Minibinder substitutions against a Runella peptidase C39 domain-containing protein

One phenylalanine of the target, a peptidase C39 domain-containing protein from Runella, is touched by all three helices of the starting minibinder. It belongs to a helix rich in hydrophobic side chains, which forms the site together with neighbouring strands and loops. All structures and changes in binding described here are computed, not measured.

Target sequence, possibly one domain of the full protein: MNFSDSEKNAYFAIKNTLKFSKVKVDDNTLKKILINHPEFPTLACFKDVFNAFNVDILPTKININTISKLGLPLIAHIEDFDGGFFIVITKINNGIVTYYINKECIRESFYDFLKKWHGIVCIIFTNEELRNNNFFIKIIIQTVVKLKNNLFF

Starting binder, 86 residues: SKEYVMLWIDDSLKLIELVRALDTANPEESREILDEFERIHSRMERYVEAIKDSKDPKIKEAVEIMRLDLKSQVFFLNFKRRELAQ

Computed backbone of the complex, before any changes:
Amino acid sequence: MNFSDSEKNAYFAIKNTLKFSKVKVDDNTLKKILINHPEFPTLACFKDVFNAFNVDILPTKININTISKLGLPLIAHIEDFDGGFFIVITKINNGIVTYYINKECIRESFYDFLKKWHGIVCIIFTNEELRNNNFFIKIIIQTVVKLKNNLFF
Amino acid sequence: SKEYVMLWIDDSLKLIELVRALDTANPEESREILDEFERIHSRMERYVEAIKDSKDPKIKEAVEIMRLDLKSQVFFLNFKRRELAQ
């Protein structure tokens, strides 16, 4: 099975997201779903493909100040001189962003990352996490704490 | 403007209570809980609309956080309603 560069990029973005979300995936099943999807390798196929593995996504555009507050993993879209790439962010810590582009793990400063990223992310939700009501409660509490700290200090 | 953020925080605590109640709710109770969740969500949307045009940098940042949380609320509500319908 020979994927184009854009197909490899989309495939690895989905595969890495499932891996870092602790979702067990049969790789042959993933590849068959992708190759048969009429919108592969565009973002339009991601929701259907993730749904096949009990994962849902929320594609959205966010402010650069918000990304460090989101749960991980995240899919993002970056643009460089060579074109656009889907990536999977797995860690944001002490001003360093760790992400995968295809097979490669890159660690770079948030400053350098922001030169390539223009606000597009997919927020990842597994059905297992959403069935756990404490997961959503944690999100609400984190938001409340952030708002209190932002406005009252 | 800080008044609307305080109302948001108060309603967020109500949402937490509703979500905890889902752990022990039967299907009819769950539907009622999700209906109240949606009423509170709609009210929280109005808090954001009331302050969305503020020029205060702290309020502008708060609006961004609140809007993202509103989207997460919609996603949660839709997931729980779909789960209840099965």
């Amino acid at each position: 099975m020979n994927f184009s560069d854009s197909e490899k990029n989309a495939y690895f973005a989905i595969k890495n997201t499932l891996k870092f979300s602790k979702v067990k995936v049969d790789d042959n099943t993933l590849k068959k779903i992708l190759i048969n999807h009429p919108e592969f390798p565009t973002l339009a196929c991601f929701k259907d493909v993730f749904n096949a593995f009990n994962v849902d996504i929320l594609p959205t555009k966010i402010n650069i100040n918000t990304i460090s507050k989101l749960g991980l993993p995240l899919i993002a879209h970056i643009e460089d001189f060579d074109g656009g790439f889907f990536i999977v962010i797995t860690k944001i810590n002490n001003g360093i962003v760790t992400y995968y582009i295809n097979k490669e793990c890159i660690r770079e400063s948030f400053y350098d990352f922001l030169k390539k990223w223009h606000g597009i992310v997919c927020i990842i939700f597994t059905n297992e996490e959403l069935r756990n009501n404490n997961f959503f409660i944690k999100i609400i509490i984190q938001t409340v704490v952030k708002l209190k700290n932002n406005l009252f200090f | 403007s800080k008044e609307y953020v305080m109302l948001w925080i108060d309603d967020s605590l109500k949402l937490i209570e509703l979500v905890r109640a889902l752990d022990t709710a039967n299907p009819e109770e769950s539907r009622e809980i999700l209906d109240e969740f949606e009423r509170i969500h709609s009210r929280m949307e109005r808090y954001v609309e009331a302050i969305k045009d503020s020029k205060d940098p702290k309020i502008k940042e708060a609006v961004e956080i609140m809007r993202l949380d509103l989207k997460s609320q919609v996603f949660f509500l839709n997931f729980k309603r779909r789960e209840l319908a099965q």

That phenylalanine is the target's Phe136. The binder's first helix lies along the target from Asn133 to Leu151, while its second contributes only Phe37. Its third helix runs from the target's Asn150, past strand residues Leu58 and Phe125, to Arg131. Each variant makes one substitution in the running best, initially the starting design, and is compared with it.

Scoring the R20E variant gives a verdict of inconsequential for predicted binding. In the binder's first helix, Arg20 rests against the target's Ile137, and glutamate does the same. The contact probably uses the nonpolar stem that both side chains share, whatever their charge. Elsewhere, the salt bridge from binder Glu83 to target Arg131 disappears. The substitution is not kept.

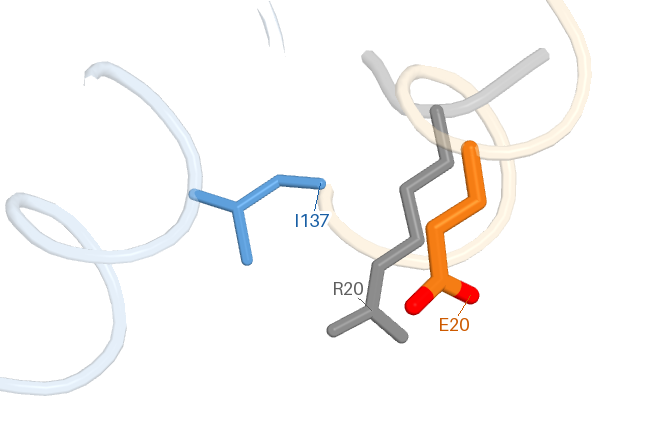
R20E beside the target's Ile137, with the old side chain in gray, the new one in orange and target residues in blue. Here and below, any dashes link polar atoms that lie close in one sampled model; the discussion ignores those that don't recur across predictions.

As far as binding the target goes, A62S is predicted to be neutral. Ala62, in the binder's third helix, only grazes the target's Leu147 and Asn150. Serine adds a hydroxyl that hydrogen bonds to Asn150, but such a bond may do little more than replace one to water. Alanine stays.

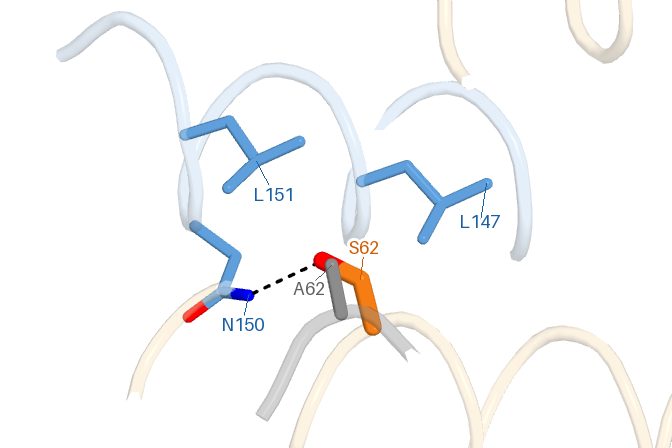
A62S with the target's Leu147, Asn150 and Leu151.

Under S12W, predicted binding to the target is far worse. Ser12, in the binder's first helix, makes only slight contact with the target's Ile140 and Val144. With tryptophan, the complex cannot be modelled reliably, so there are no new contacts to read. The large indole plausibly has no room between the two helices, and it is discarded.

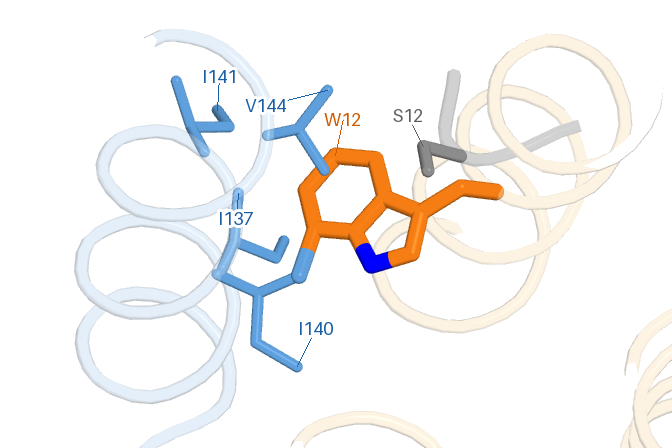
S12W with the target's Ile137, Ile140, Ile141 and Val144.

The verdict on the S12F variant is strongly detrimental to predicted binding. Phenylalanine is smaller than tryptophan and might suit the target's hydrophobic Ile140 and Val144, yet it too leaves the binder's placement uncertain. Together the two results suggest that the space around Ser12 is too tight for an aromatic ring. Serine remains.

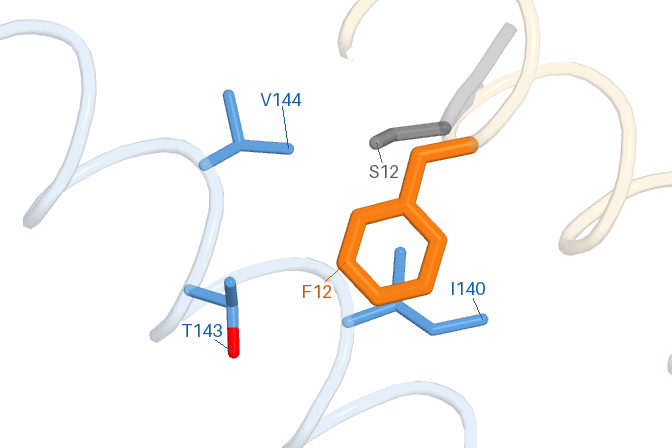
S12F with the target's Ile140, Thr143 and Val144.

For binding the target, A62T is expected to be neutral. Where alanine has only marginal contact, threonine both hydrogen bonds to the target's Asn150 and leans on Leu147. Binder Lys2 and Leu68 also reach target Leu151 and Ile62, respectively, while the backbone of binder Lys58 loses its hydrogen bond to Asn150. These changes may cancel out, and the running best is unchanged.

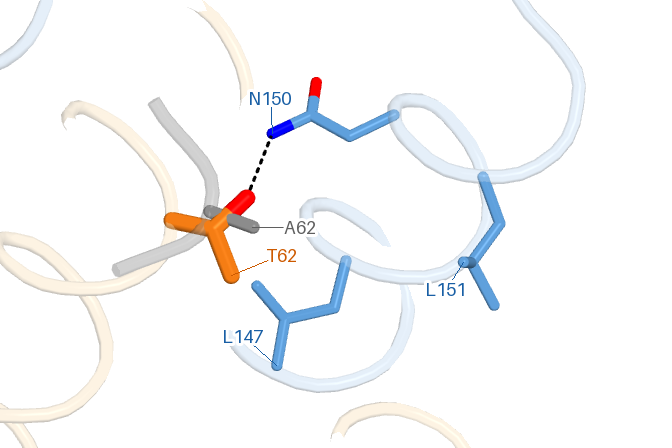
A62T with the target's Leu147, Asn150 and Leu151.

Under E64I, modelled binding is essentially unaffected. Glu64, in the binder's third helix, lies against Asn63 in a target loop, whereas isoleucine meets Thr66 instead. One polar neighbour is exchanged for another, which probably gives a hydrophobic side chain little to gain. Glutamate is retained.

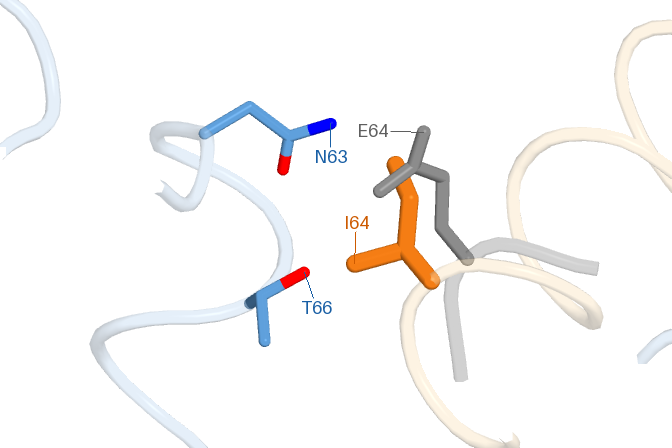
E64I with the target's Asn63 and Thr66.

The L15V variant comes out as inconsequential for predicted binding. Leu15, in the binder's first helix, just brushes the target's Ile140, as does the shorter valine. Binder Ile9 picks up a contact with target Leu147, without evident benefit. Position 15 seems peripheral to the interface, and leucine stays.

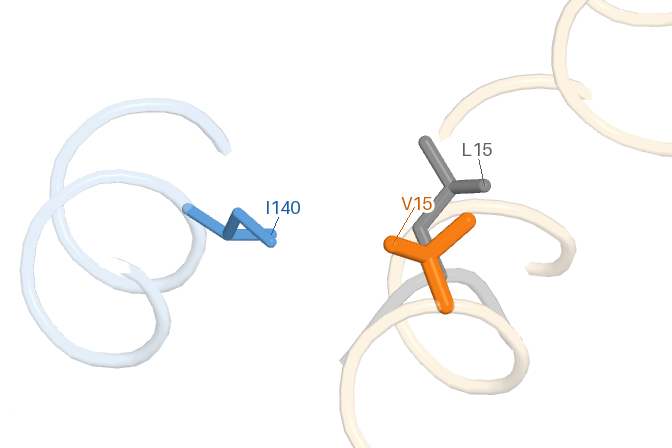
L15V beside the target's Ile140.

Where binding the target is concerned, F79Q is predicted to be detrimental. Phe79, late in the binder's third helix, spreads its ring over the target's Asn127, Leu130 and Arg131. Glutamine holds on to Arg131 alone. The likely cost is the loss of a broad nonpolar cover for Leu130 and its surroundings, which a new contact between binder Leu68 and target Ile123 does not repay. The substitution is dropped.

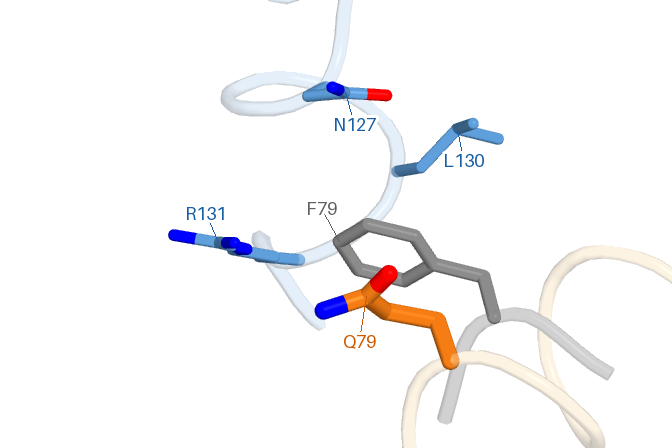
F79Q with the target's Asn127, Leu130 and Arg131.

Under S72F, predicted binding to the target is far better. Ser72, midway along the binder's third helix, scarcely reaches the target's Phe125 and Phe136. Phenylalanine settles among Leu58, Ile123 and Phe125 on the target's strands and Ile139 on its helix. The ring appears to fill a hydrophobic hollow that the small, polar serine leaves empty. In addition, binder Arg82 forms a salt bridge with target Asp56, and binder Glu83 lies more closely against target Arg131. This variant becomes the running best.

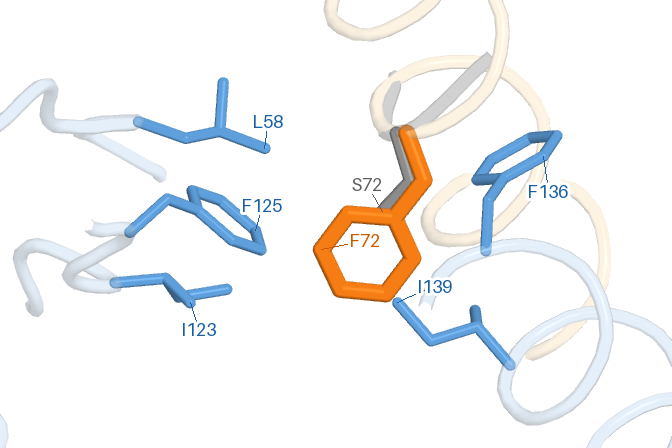
S72F with the target's Leu58, Ile123, Phe125, Phe136 and Ile139.

With Phe72 in place, the A62S variant receives a verdict of inconsequential for predicted binding. The binder's alanine here only skims the target's Leu147, and serine again makes a hydrogen bond to Asn150. That bond seems worth no more than it is in the starting design, so it is not carried forward.

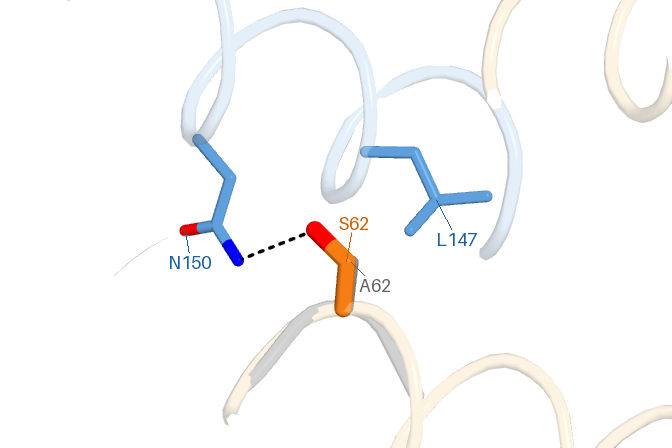
A62S with the target's Leu147 and Asn150.

As far as computed binding goes, D69F is neutral. Asp69, in the binder's third helix, touches and hydrogen bonds to the target's Thr143. Phenylalanine gives up the bond but contacts Phe136, Ile139 and Ile140 as well as Thr143. Binder Trp8, Ile9 and Glu61 also gain contacts along the target helix. However, binder Phe72 loses hold of target Leu58 and Ile123, so the new ring may gain its place at its neighbour's expense. Aspartate stays.

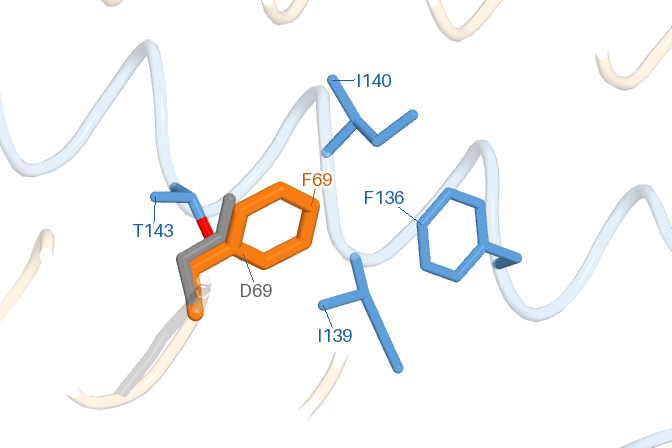
D69F with the target's Phe136, Ile139, Ile140 and Thr143.

Under E83M, binding is predicted to be largely unaffected. Glu83, near the end of the binder's third helix, lies against the target's Arg131 and forms a salt bridge with it. Uncharged methionine finds no consistent partner on the target, and binder Phe79 loses contact with target Asn127. The ion pair may be too exposed to water to contribute much. The running best keeps Glu83.

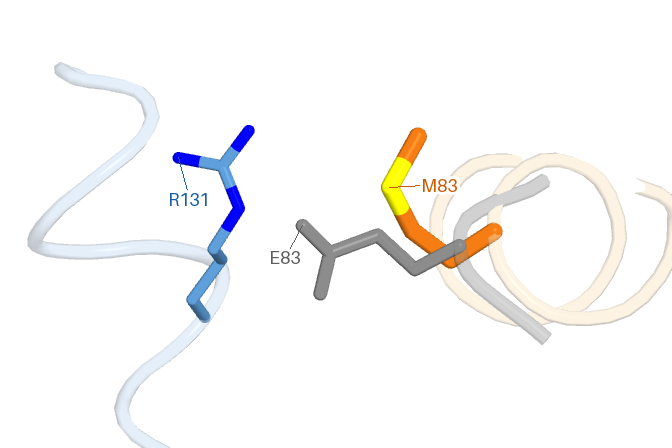
E83M beside the target's Arg131.

Scoring the F37L variant shows no real consequence for predicted binding. Phe37 reaches from the binder's second helix to the target's Phe136, and the smaller leucine does not sustain that contact. Meanwhile binder Leu15 meets target Ile140, and binder Asp69 forms a salt bridge with target Lys69. Either these gains compensate or the aromatic contact is minor. Leucine is not adopted.

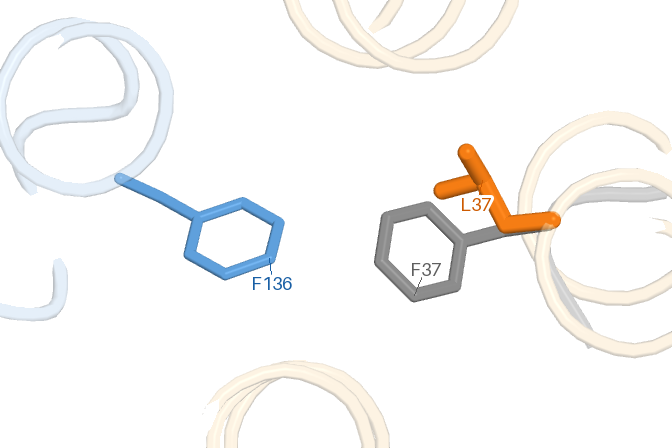
F37L beside the target's Phe136.

In terms of binding the target, A62N is predicted to be neutral. Asparagine extends beyond the binder's alanine to lie against the target's Leu147 and Asn150, hydrogen bonding to the latter. As with serine and threonine, the bond brings no net advantage, suggesting that this position accepts small polar side chains without needing them. Ala62 remains.

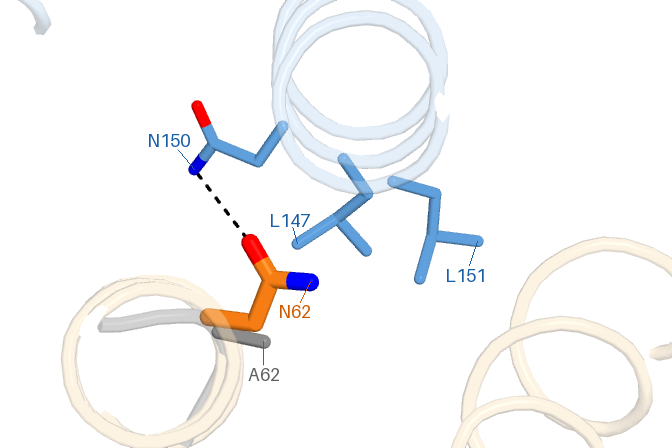
A62N with the target's Leu147, Asn150 and Leu151.

Under F76S, expected binding to the target is practically unchanged. Phe76, in the binder's third helix, rests on the target's Phe136, and serine still touches it. Binder Phe72 gains contact with Phe136 while losing target Leu58 and Ile123, and binder Glu61 meets target Asn150. The contacts do not clearly explain why removing a whole ring costs so little. The substitution is set aside.

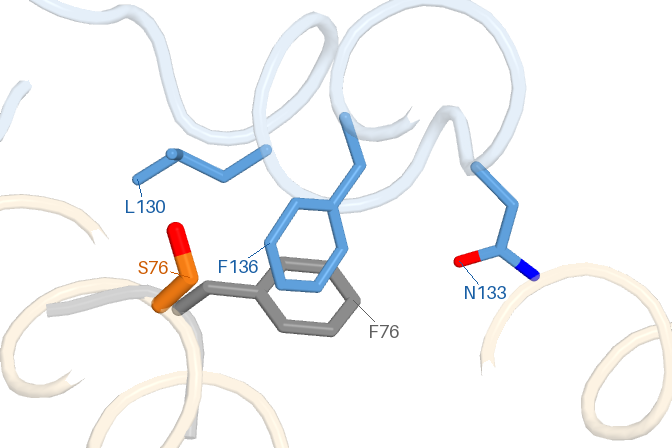
F76S with the target's Leu130, Asn133 and Phe136.

The predicted verdict on the V5I variant is inconsequential. Val5, near the start of the binder's first helix, contacts the target's Leu151, and the slightly longer isoleucine also reaches Leu147. Both branched side chains suit these leucines, and the extra carbon probably buries too little surface to matter. Valine is retained.

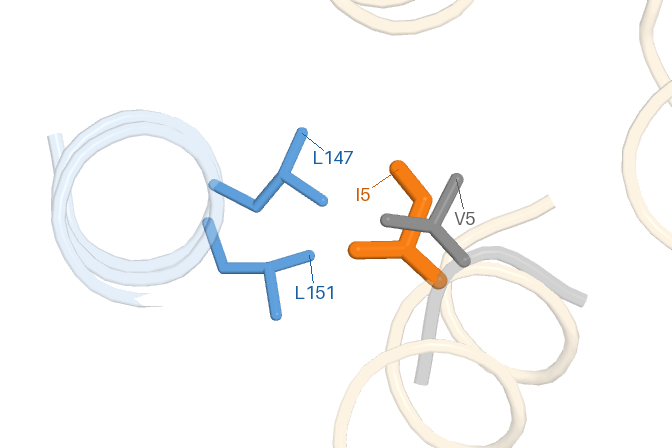
V5I with the target's Leu147 and Leu151.

As for binding the target, I65L is modelled as neutral. Ile65, in the binder's third helix, sits against the target's Thr143, Lys146 and Leu147. Leucine, equal in size but differently branched, keeps only Lys146. The exact fit here therefore seems to matter little, and isoleucine stays.

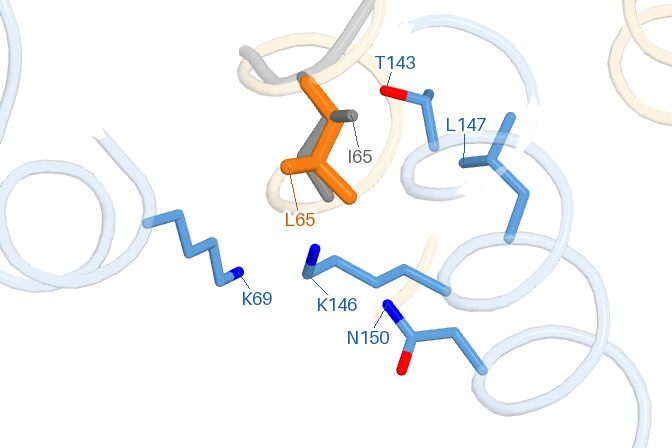
I65L with the target's Lys69, Thr143, Lys146, Leu147 and Asn150.

Under F75V, predicted binding to the target is better. Phe75, one turn from Phe72 in the binder's third helix, covers the target's Asp56, Ile57, Leu58, Phe125 and Leu130. Valine keeps the hydrophobic Leu58, Phe125 and Leu130 but lets go of Asp56 and Ile57, and the salt bridge from binder Arg82 to Asp56 is lost. Contacts alone do not explain the gain. A compact side chain may ease crowding beside Phe72, or let the charged Asp56 stay better solvated. This variant becomes the running best.

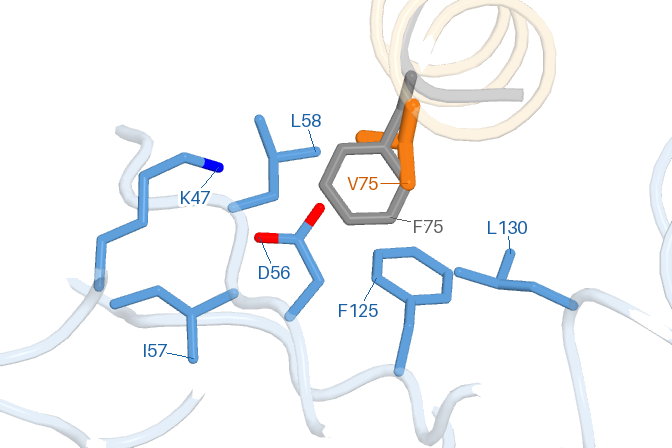
F75V with the target's Lys47, Asp56, Ile57, Leu58, Phe125 and Leu130.

The best design overall is S72F+F75V. Its complex is modelled with confidence, and it is predicted to bind far better than the starting design.

Final binder: SKEYVMLWIDDSLKLIELVRALDTANPEESREILDEFERIHSRMERYVEAIKDSKDPKIKEAVEIMRLDLKFQVVFLNFKRRELAQ

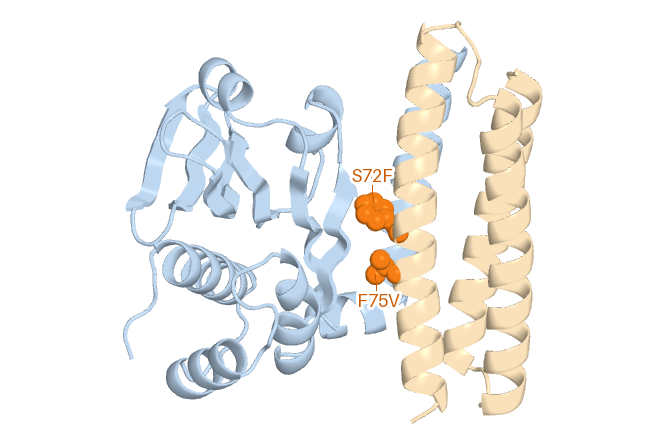
The whole final complex, with the target in pale blue, the binder in pale orange and the side chains changed by S72F+F75V as orange spheres.

The predictions favor, above all, a large hydrophobic side chain at binder position 72, where phenylalanine fits among the target's Leu58, Ile123, Phe125 and Ile139. With that ring present, they prefer a compact valine to phenylalanine at position 75. At position 79 they favor phenylalanine over glutamine, covering the target's Asn127, Leu130 and Arg131.

The rest of the modelled interface follows the target's hydrophobic helix, chiefly through binder Val5, Trp8, Ile9, Ile16, Val19, Ile65 and Met66. Binder Asp23 and Lys80 hydrogen bond to target Asn133, and binder Lys71 to target Thr60. Most of these positions are never varied, so their individual importance is unknown. The binder's aromatic rings at 37 and 76, and its salt bridge from 83, can each be given up with little predicted effect.

The predictions argue most strongly against aromatic bulk at binder position 12, where the small serine faces the target's Ile140 and Val144. They also give no reason to add hydrogen bonds to the target's Asn150, or another ring at binder position 69. What they favor is hydrophobic bulk where the target appears to have room for it, between its strands and its helix, and a small side chain where the two proteins already lie close.